Side-chain replacements in a minibinder against a FixH family protein

The target is a FixH family protein from Myxococcota, or possibly one domain of it.

Target sequence: MRRIALAVFAAVLPLAGACADDHHGGEDDPVNCAKETADEFVVGLQKTGTVLDVRLMSATPAPPNRGDNEWIIQVKTVSGAAPVTGATIEVTPFMPTHQHGTPVKATVESMPSAGEYKLKSVNLWMPGVWETTIEMMSSSGTDQVVYRFCIPS

Its site consists mostly of loops, including D28, R66, the stretch from H98 to K105, and W125 to P127, with F94 on a strand. The 65-residue binder faces it with helices 2 and 3.

Starting binder: MEELKKKIEEKFKRFREVSSSDEVEALQEYFDRLLNKSDNEENFIQFIEFLEEFIEKRRKELKKQ

All structures, and all gains, losses and ties in binding, are computed rather than measured. Each design modifies the template, meaning the best binder so far, and replacements always refer to binder positions.

Design 1. S21G and A26D alter helix 2, where S21 has no steady target contact and A26 rests against target W125 and M126. Following these replacements, the binder is predicted to bind about as strongly as before. D26 keeps those contacts and adds a salt bridge and a backbone hydrogen bond to target R66, but the pair brings no net benefit and is dropped.

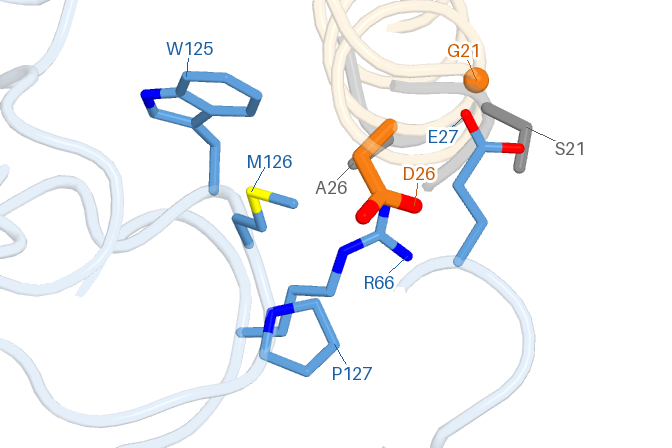
A26D and S21G with target R66, W125 and M126; old side chains are gray, new ones orange and target residues blue. These views use one predicted model apiece and draw its polar contacts as dashes; the discussion ignores those that don't recur across predictions.

Design 2. D22G and L27F replace an aspartate near the like-charged target D28 and a leucine lying against target W125. The variant's predicted hold is weaker. No reliable pose emerges, so any explanation is tentative: glycine may loosen helix 2, or phenylalanine may crowd the tryptophan.

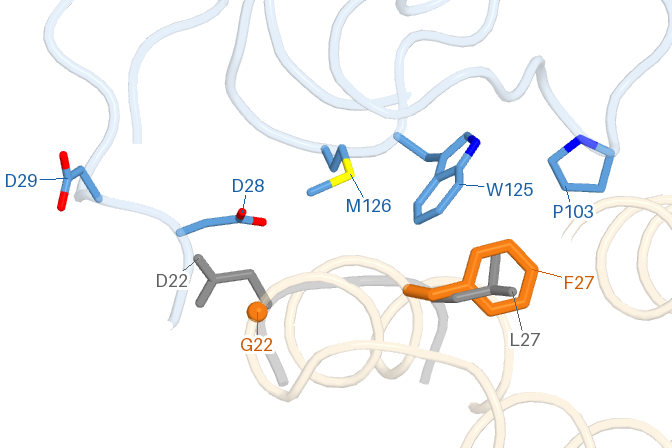
L27F and D22G, overlaid on the earlier pose, with target D28, P103 and W125.

Design 3. E23S shortens a side chain that hydrogen-bonds to target H98 and lies against it and M126, while F54Q removes a helix 3 ring from target H100. With both in place, predicted binding is far weaker than for the template. The pose is uncertain, but losing contact with both histidines is a plausible cause.

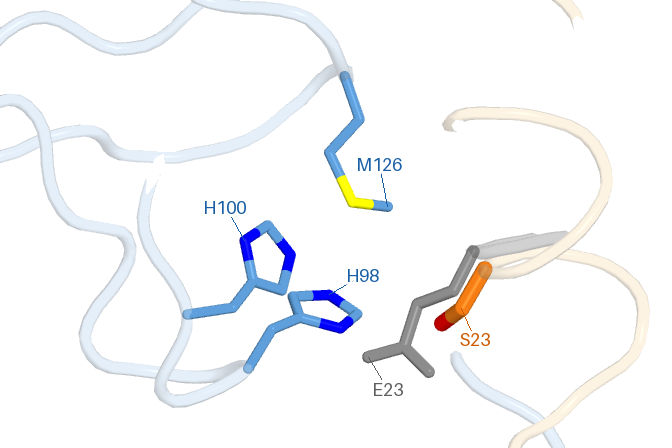
E23S, overlaid on the earlier pose, with target H98, H100 and M126.

Design 4. F31Y adds a hydroxyl to a helix 2 ring that has no steady target contact. The short version: likely better binding. Y31 also stays clear of the target, so contacts do not explain the gain. This design becomes the template.

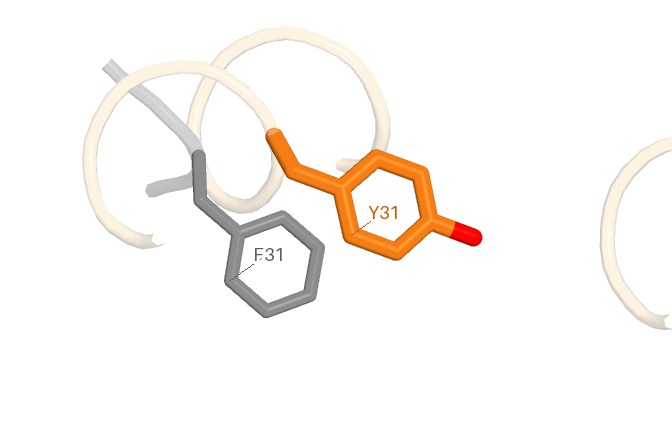
F31Y, with no target residue near enough to draw.

Design 5. D22S and F54M replace residues that graze target M126 and rest on target H100, respectively. Compared with the template, this binder shows a predicted loss of affinity. S22 skims target D28 and M126, and M54 still meets H100. Although binder K57 gains contact with target Q99, binder E23 loses its hydrogen bond and packing with target H98, which may account for the decline.

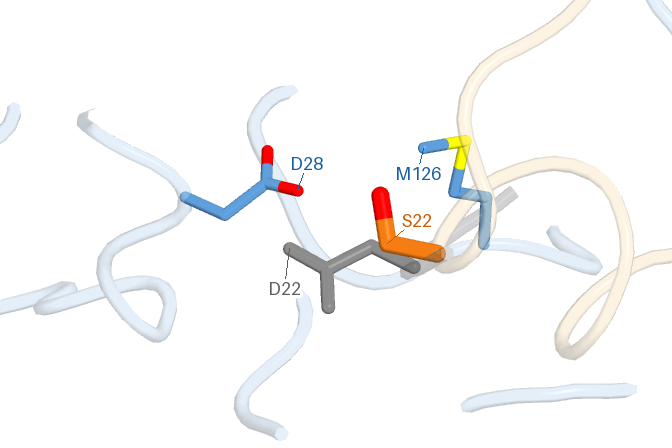
D22S with target D28 and M126, the old binder overlaid on the new pose.

Design 6. R58M removes a helix 3 arginine that hydrogen-bonds to the backbone of target H98. Following this replacement, the binder is expected to bind more weakly. M58 finds no steady partner, and binder E23 and A26 lose packing on target H98 and M126, respectively. Methionine cannot donate the hydrogen bond, which probably helps secure this edge of the interface.

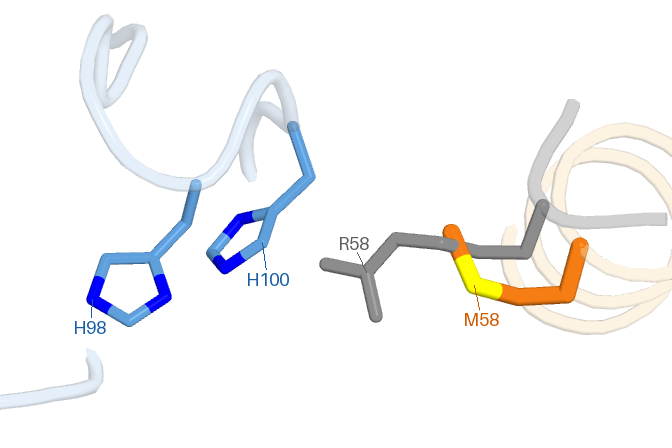
R58M with target H98 and H100.

Design 7. S19A changes a loop residue before helix 2 that has no steady target contact. The variant's modelled hold is stronger, and it becomes the template. A19 makes no lasting contact either, so any benefit is presumably indirect, perhaps through the loop's shape.

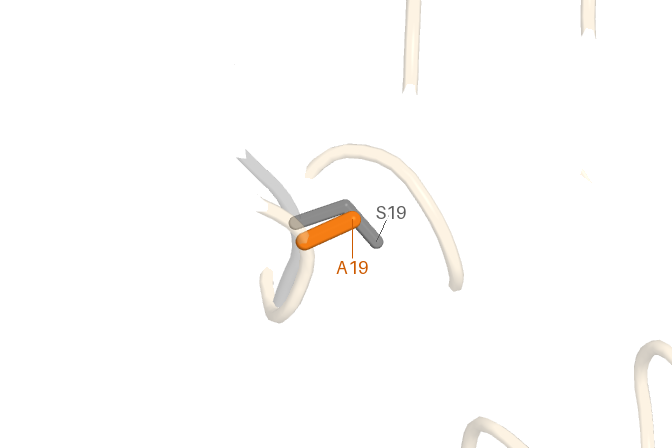
S19A, with no target residue near enough to draw.

Design 8. Q46Y enlarges a helix 3 residue that only brushes target P103, V104 and K105. With it in place, predicted binding is about the same as for the template, which is retained. Y46 packs against all of them, but binder E23 and A26 lose packing on target H98 and M126. The gains and losses may cancel.

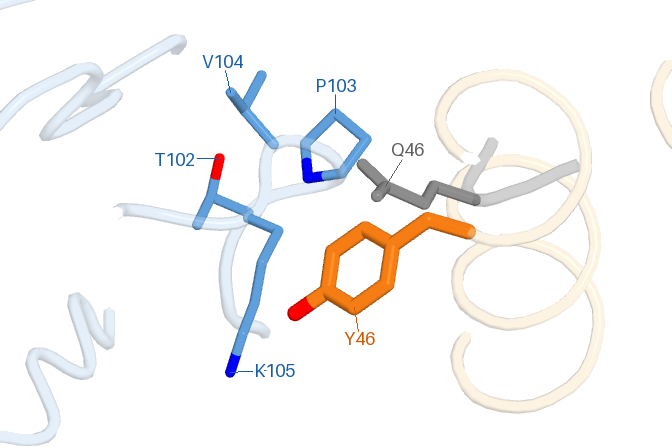
Q46Y with target P103, V104 and K105.

Design 9. A26D and Q46N replace the alanine against target W125 and M126 and the glutamine skimming target P103 to K105. In short, binding is likely better, and both are carried forward. D26 preserves the packing and forms a salt bridge with target R66, while N46 only grazes P103 and K105. The charge pairing is an appealing explanation, but it also appeared in design 1 without a gain, so neither replacement can take sole credit.

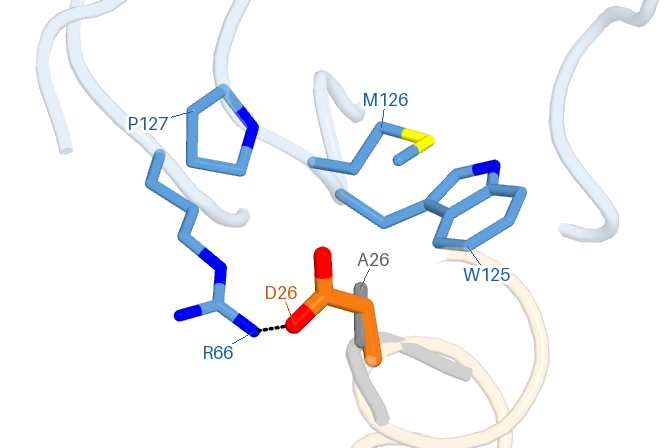
A26D with target R66, W125 and M126.

Design 10. F50W and K57M alter helix 3, where F50 lies on target G101, T102, P103 and W125, and K57 hydrogen-bonds to target Q99, including its backbone. Relative to the template, this binder shows a large predicted loss of affinity. W50 additionally reaches target H100, M57 hardly meets Q99, the pose shifts, and binder E23 loses packing on target H98. The bulkier ring, the lost hydrogen bonds or both may be responsible.

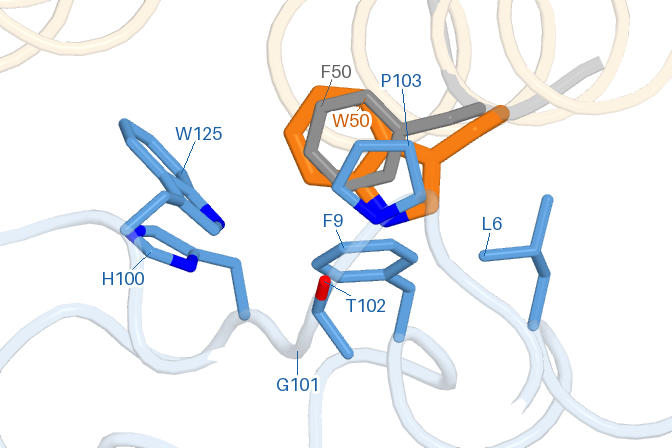
F50W with target H100 to P103 and W125, the old binder overlaid on the new pose.

Design 11. D22K reverses the charge near target D28, and F50Y adds a hydroxyl to the ring lying on target G101 to P103 and W125. Following these replacements, predicted binding is weaker. K22 settles against target M126 without pairing with D28. Y50 hydrogen-bonds to target H100 and the G101 backbone but leaves W125, and binder E23 loses packing on target H98. The new polar bonds may not repay the lost packing.

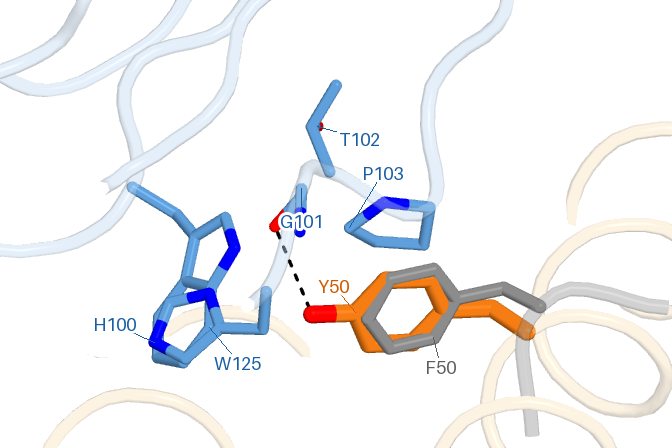
F50Y with target H100, G101, P103 and W125.

Design 12. S21G removes a serine that, in the current template, hydrogen-bonds to target D28. The variant's predicted hold is essentially unchanged, and the template stands. G21 has no steady contact, suggesting that this peripheral bond contributes little.

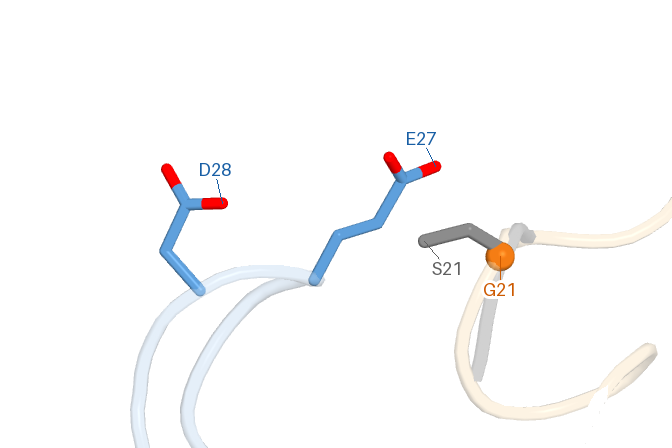
S21G with target E27 and D28.

Design 13. N46M lengthens a residue in slight contact with target P103 and K105. With it in place, computed binding is weaker than for the template. M46 packs against K105, and binder D26 gains packing on target R66. These added contacts do not explain the loss.

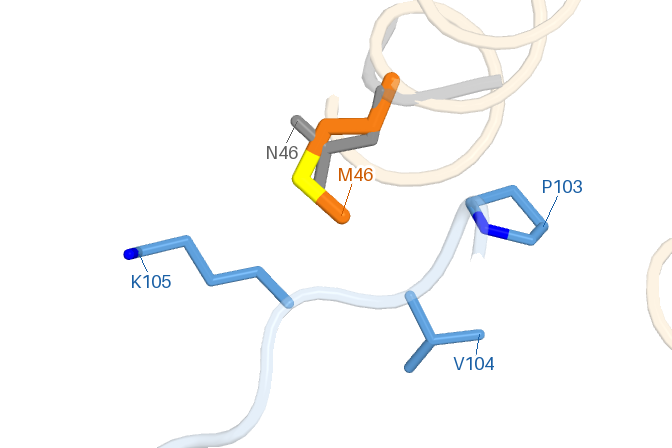
N46M with target P103, V104 and K105.

Design 14. K64A trims a lysine at the end of helix 3 that has no steady target contact. The short version: likely no change, so it is not kept. Binder F50 gains contact with target H100, but A64 remains away from the interface, consistent with a tolerant position.

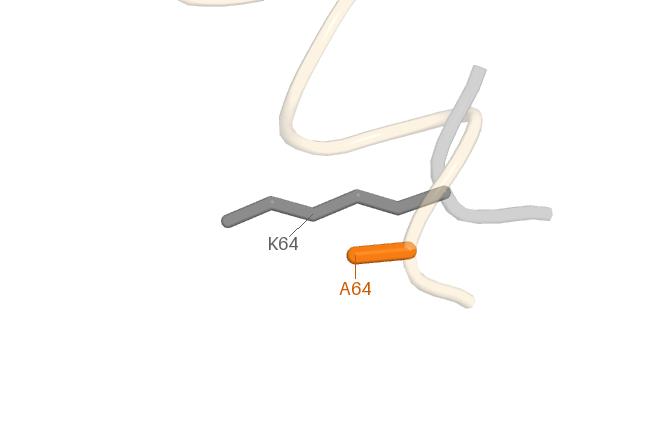
K64A, with no target residue near enough to draw.

Design 15. S20H and D22Y introduce rings in place of a loop serine grazing target E27 and the aspartate near target D28. Compared with the template, the predicted loss of affinity is large. H20 still only grazes E27, while Y22 spreads over target E27, H98 and M126. Binder E23 loses its packing on H98 and binder R58 its bond to that residue's backbone, so the tyrosine may be displacing more useful contacts.

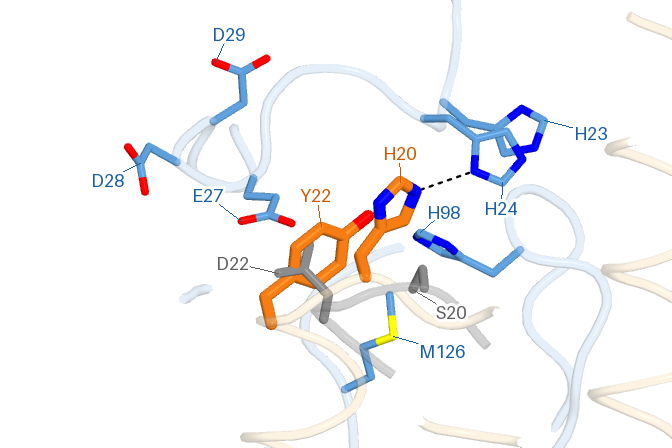
D22Y and S20H with target E27, D28, H98 and M126.

Design 16. F44M and E56K change helix 3 residues that have no steady target contact. Following these replacements, the binder is predicted to bind more strongly, and both enter the template. Neither new residue engages the target, although binder D26 gains packing on target R66. Altered helix packing or a more positive charge toward this acidic target might contribute, but the effects cannot be separated.

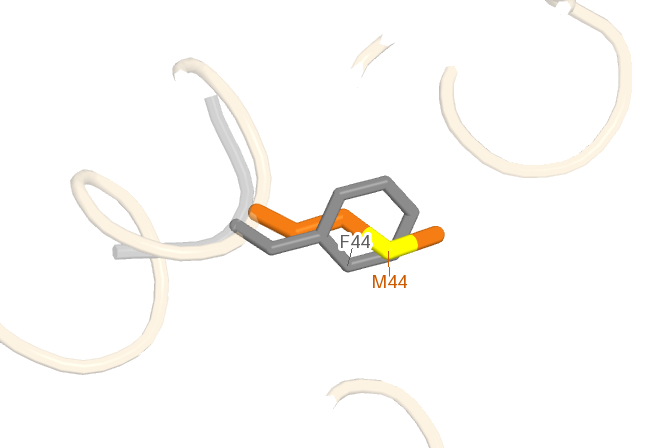
F44M, with no target residue near enough to draw.

Design 17. S20V places a branched, nonpolar side chain in the loop, where serine currently has no steady target contact. The variant's expected hold is weaker. V20 merely brushes target H98, which explains little; valine may suit this loop less well than serine.

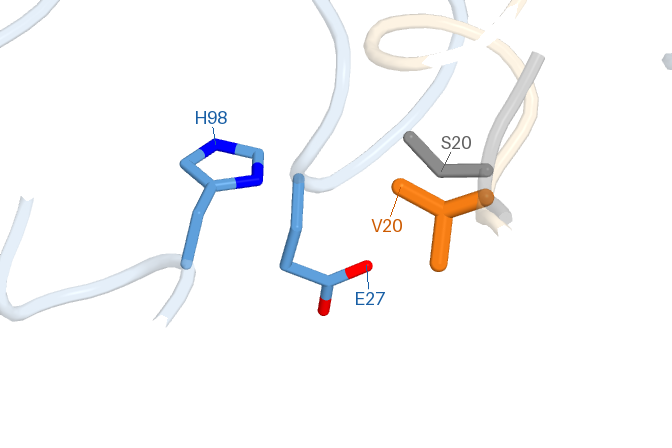
S20V with target E27 and H98.

Design 18. S20V is combined with N40D, both at loop positions without steady target contacts. With these in place, predicted binding is weaker than for the template. V20 skims target E27 and H98, and D40 stays off the target. The result resembles that of valine alone, with no sign of rescue by D40.

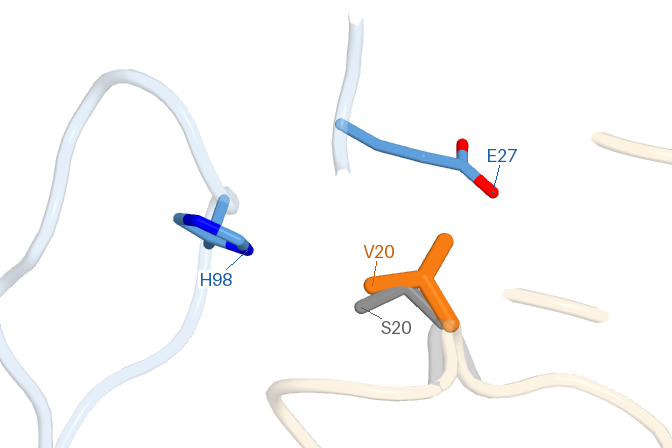
S20V with target E27 and H98.

Design 19. S20V, at the same loop position, is paired with D22S, which removes the negative charge near target D28. In brief, there is likely no change in binding, and the template stays. The pose shifts, V20 packs against target E27, and S22 forms a backbone hydrogen bond with D28. Relief of charge repulsion may offset the cost of valine.

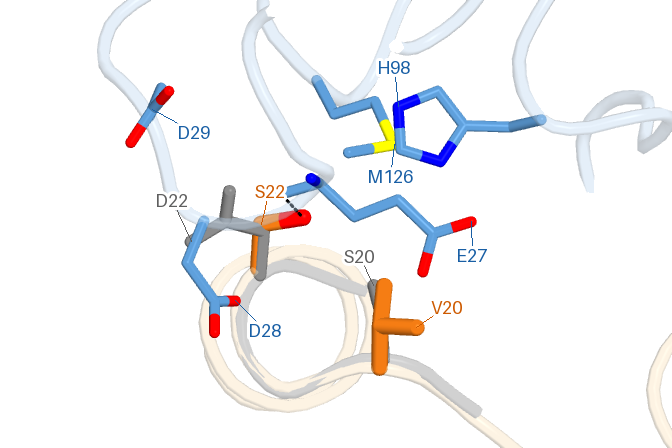
D22S and S20V with target E27, D28, H98 and M126.

The best binder overall is design 16, carrying S19A, A26D, F31Y, F44M, Q46N and E56K. It is predicted to bind far better than the starting binder, with a confidently modelled interface.

Final binder: MEELKKKIEEKFKRFREVASSDEVEDLQEYYDRLLNKSDNEENMINFIEFLEEFIKKRRKELKKQ

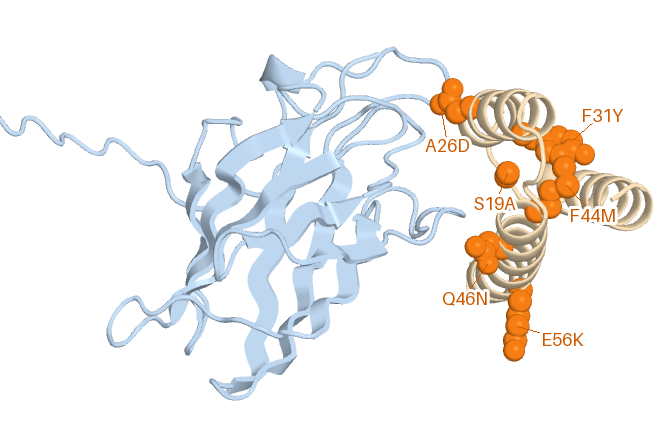
The final complex, with the target pale blue, the binder pale orange and side chains that differ from the start as orange spheres.

The predictions favor a nonpolar center on the binder: L27, Y30, F47 and F50 around target P103, with L27 and F50 also meeting target W125, and F54 against target H100. At the edges they favor acids at binder 26 and 29 facing target R66, glutamate at 23 bonding to target H98, and the long donors K57 and R58 reaching the backbone of target Q99 and H98. Of these, only R58 is tested alone. Asparagine is preferred to methionine at binder 46, and several gains arise away from the interface, for reasons the contacts leave unclear.

The predictions disfavor methionine at binder 58, valine at 20 without an accompanying change at 22, and, on the evidence of paired replacements, larger rings at 27 or 50 and bulky residues at 22. The like charges of binder D22 and target D28 persist, since no design altering that position improves on its template. Above all, the models favor preserving the contacts around target H98, which are often disturbed when predicted binding falls, over simply adding new ones.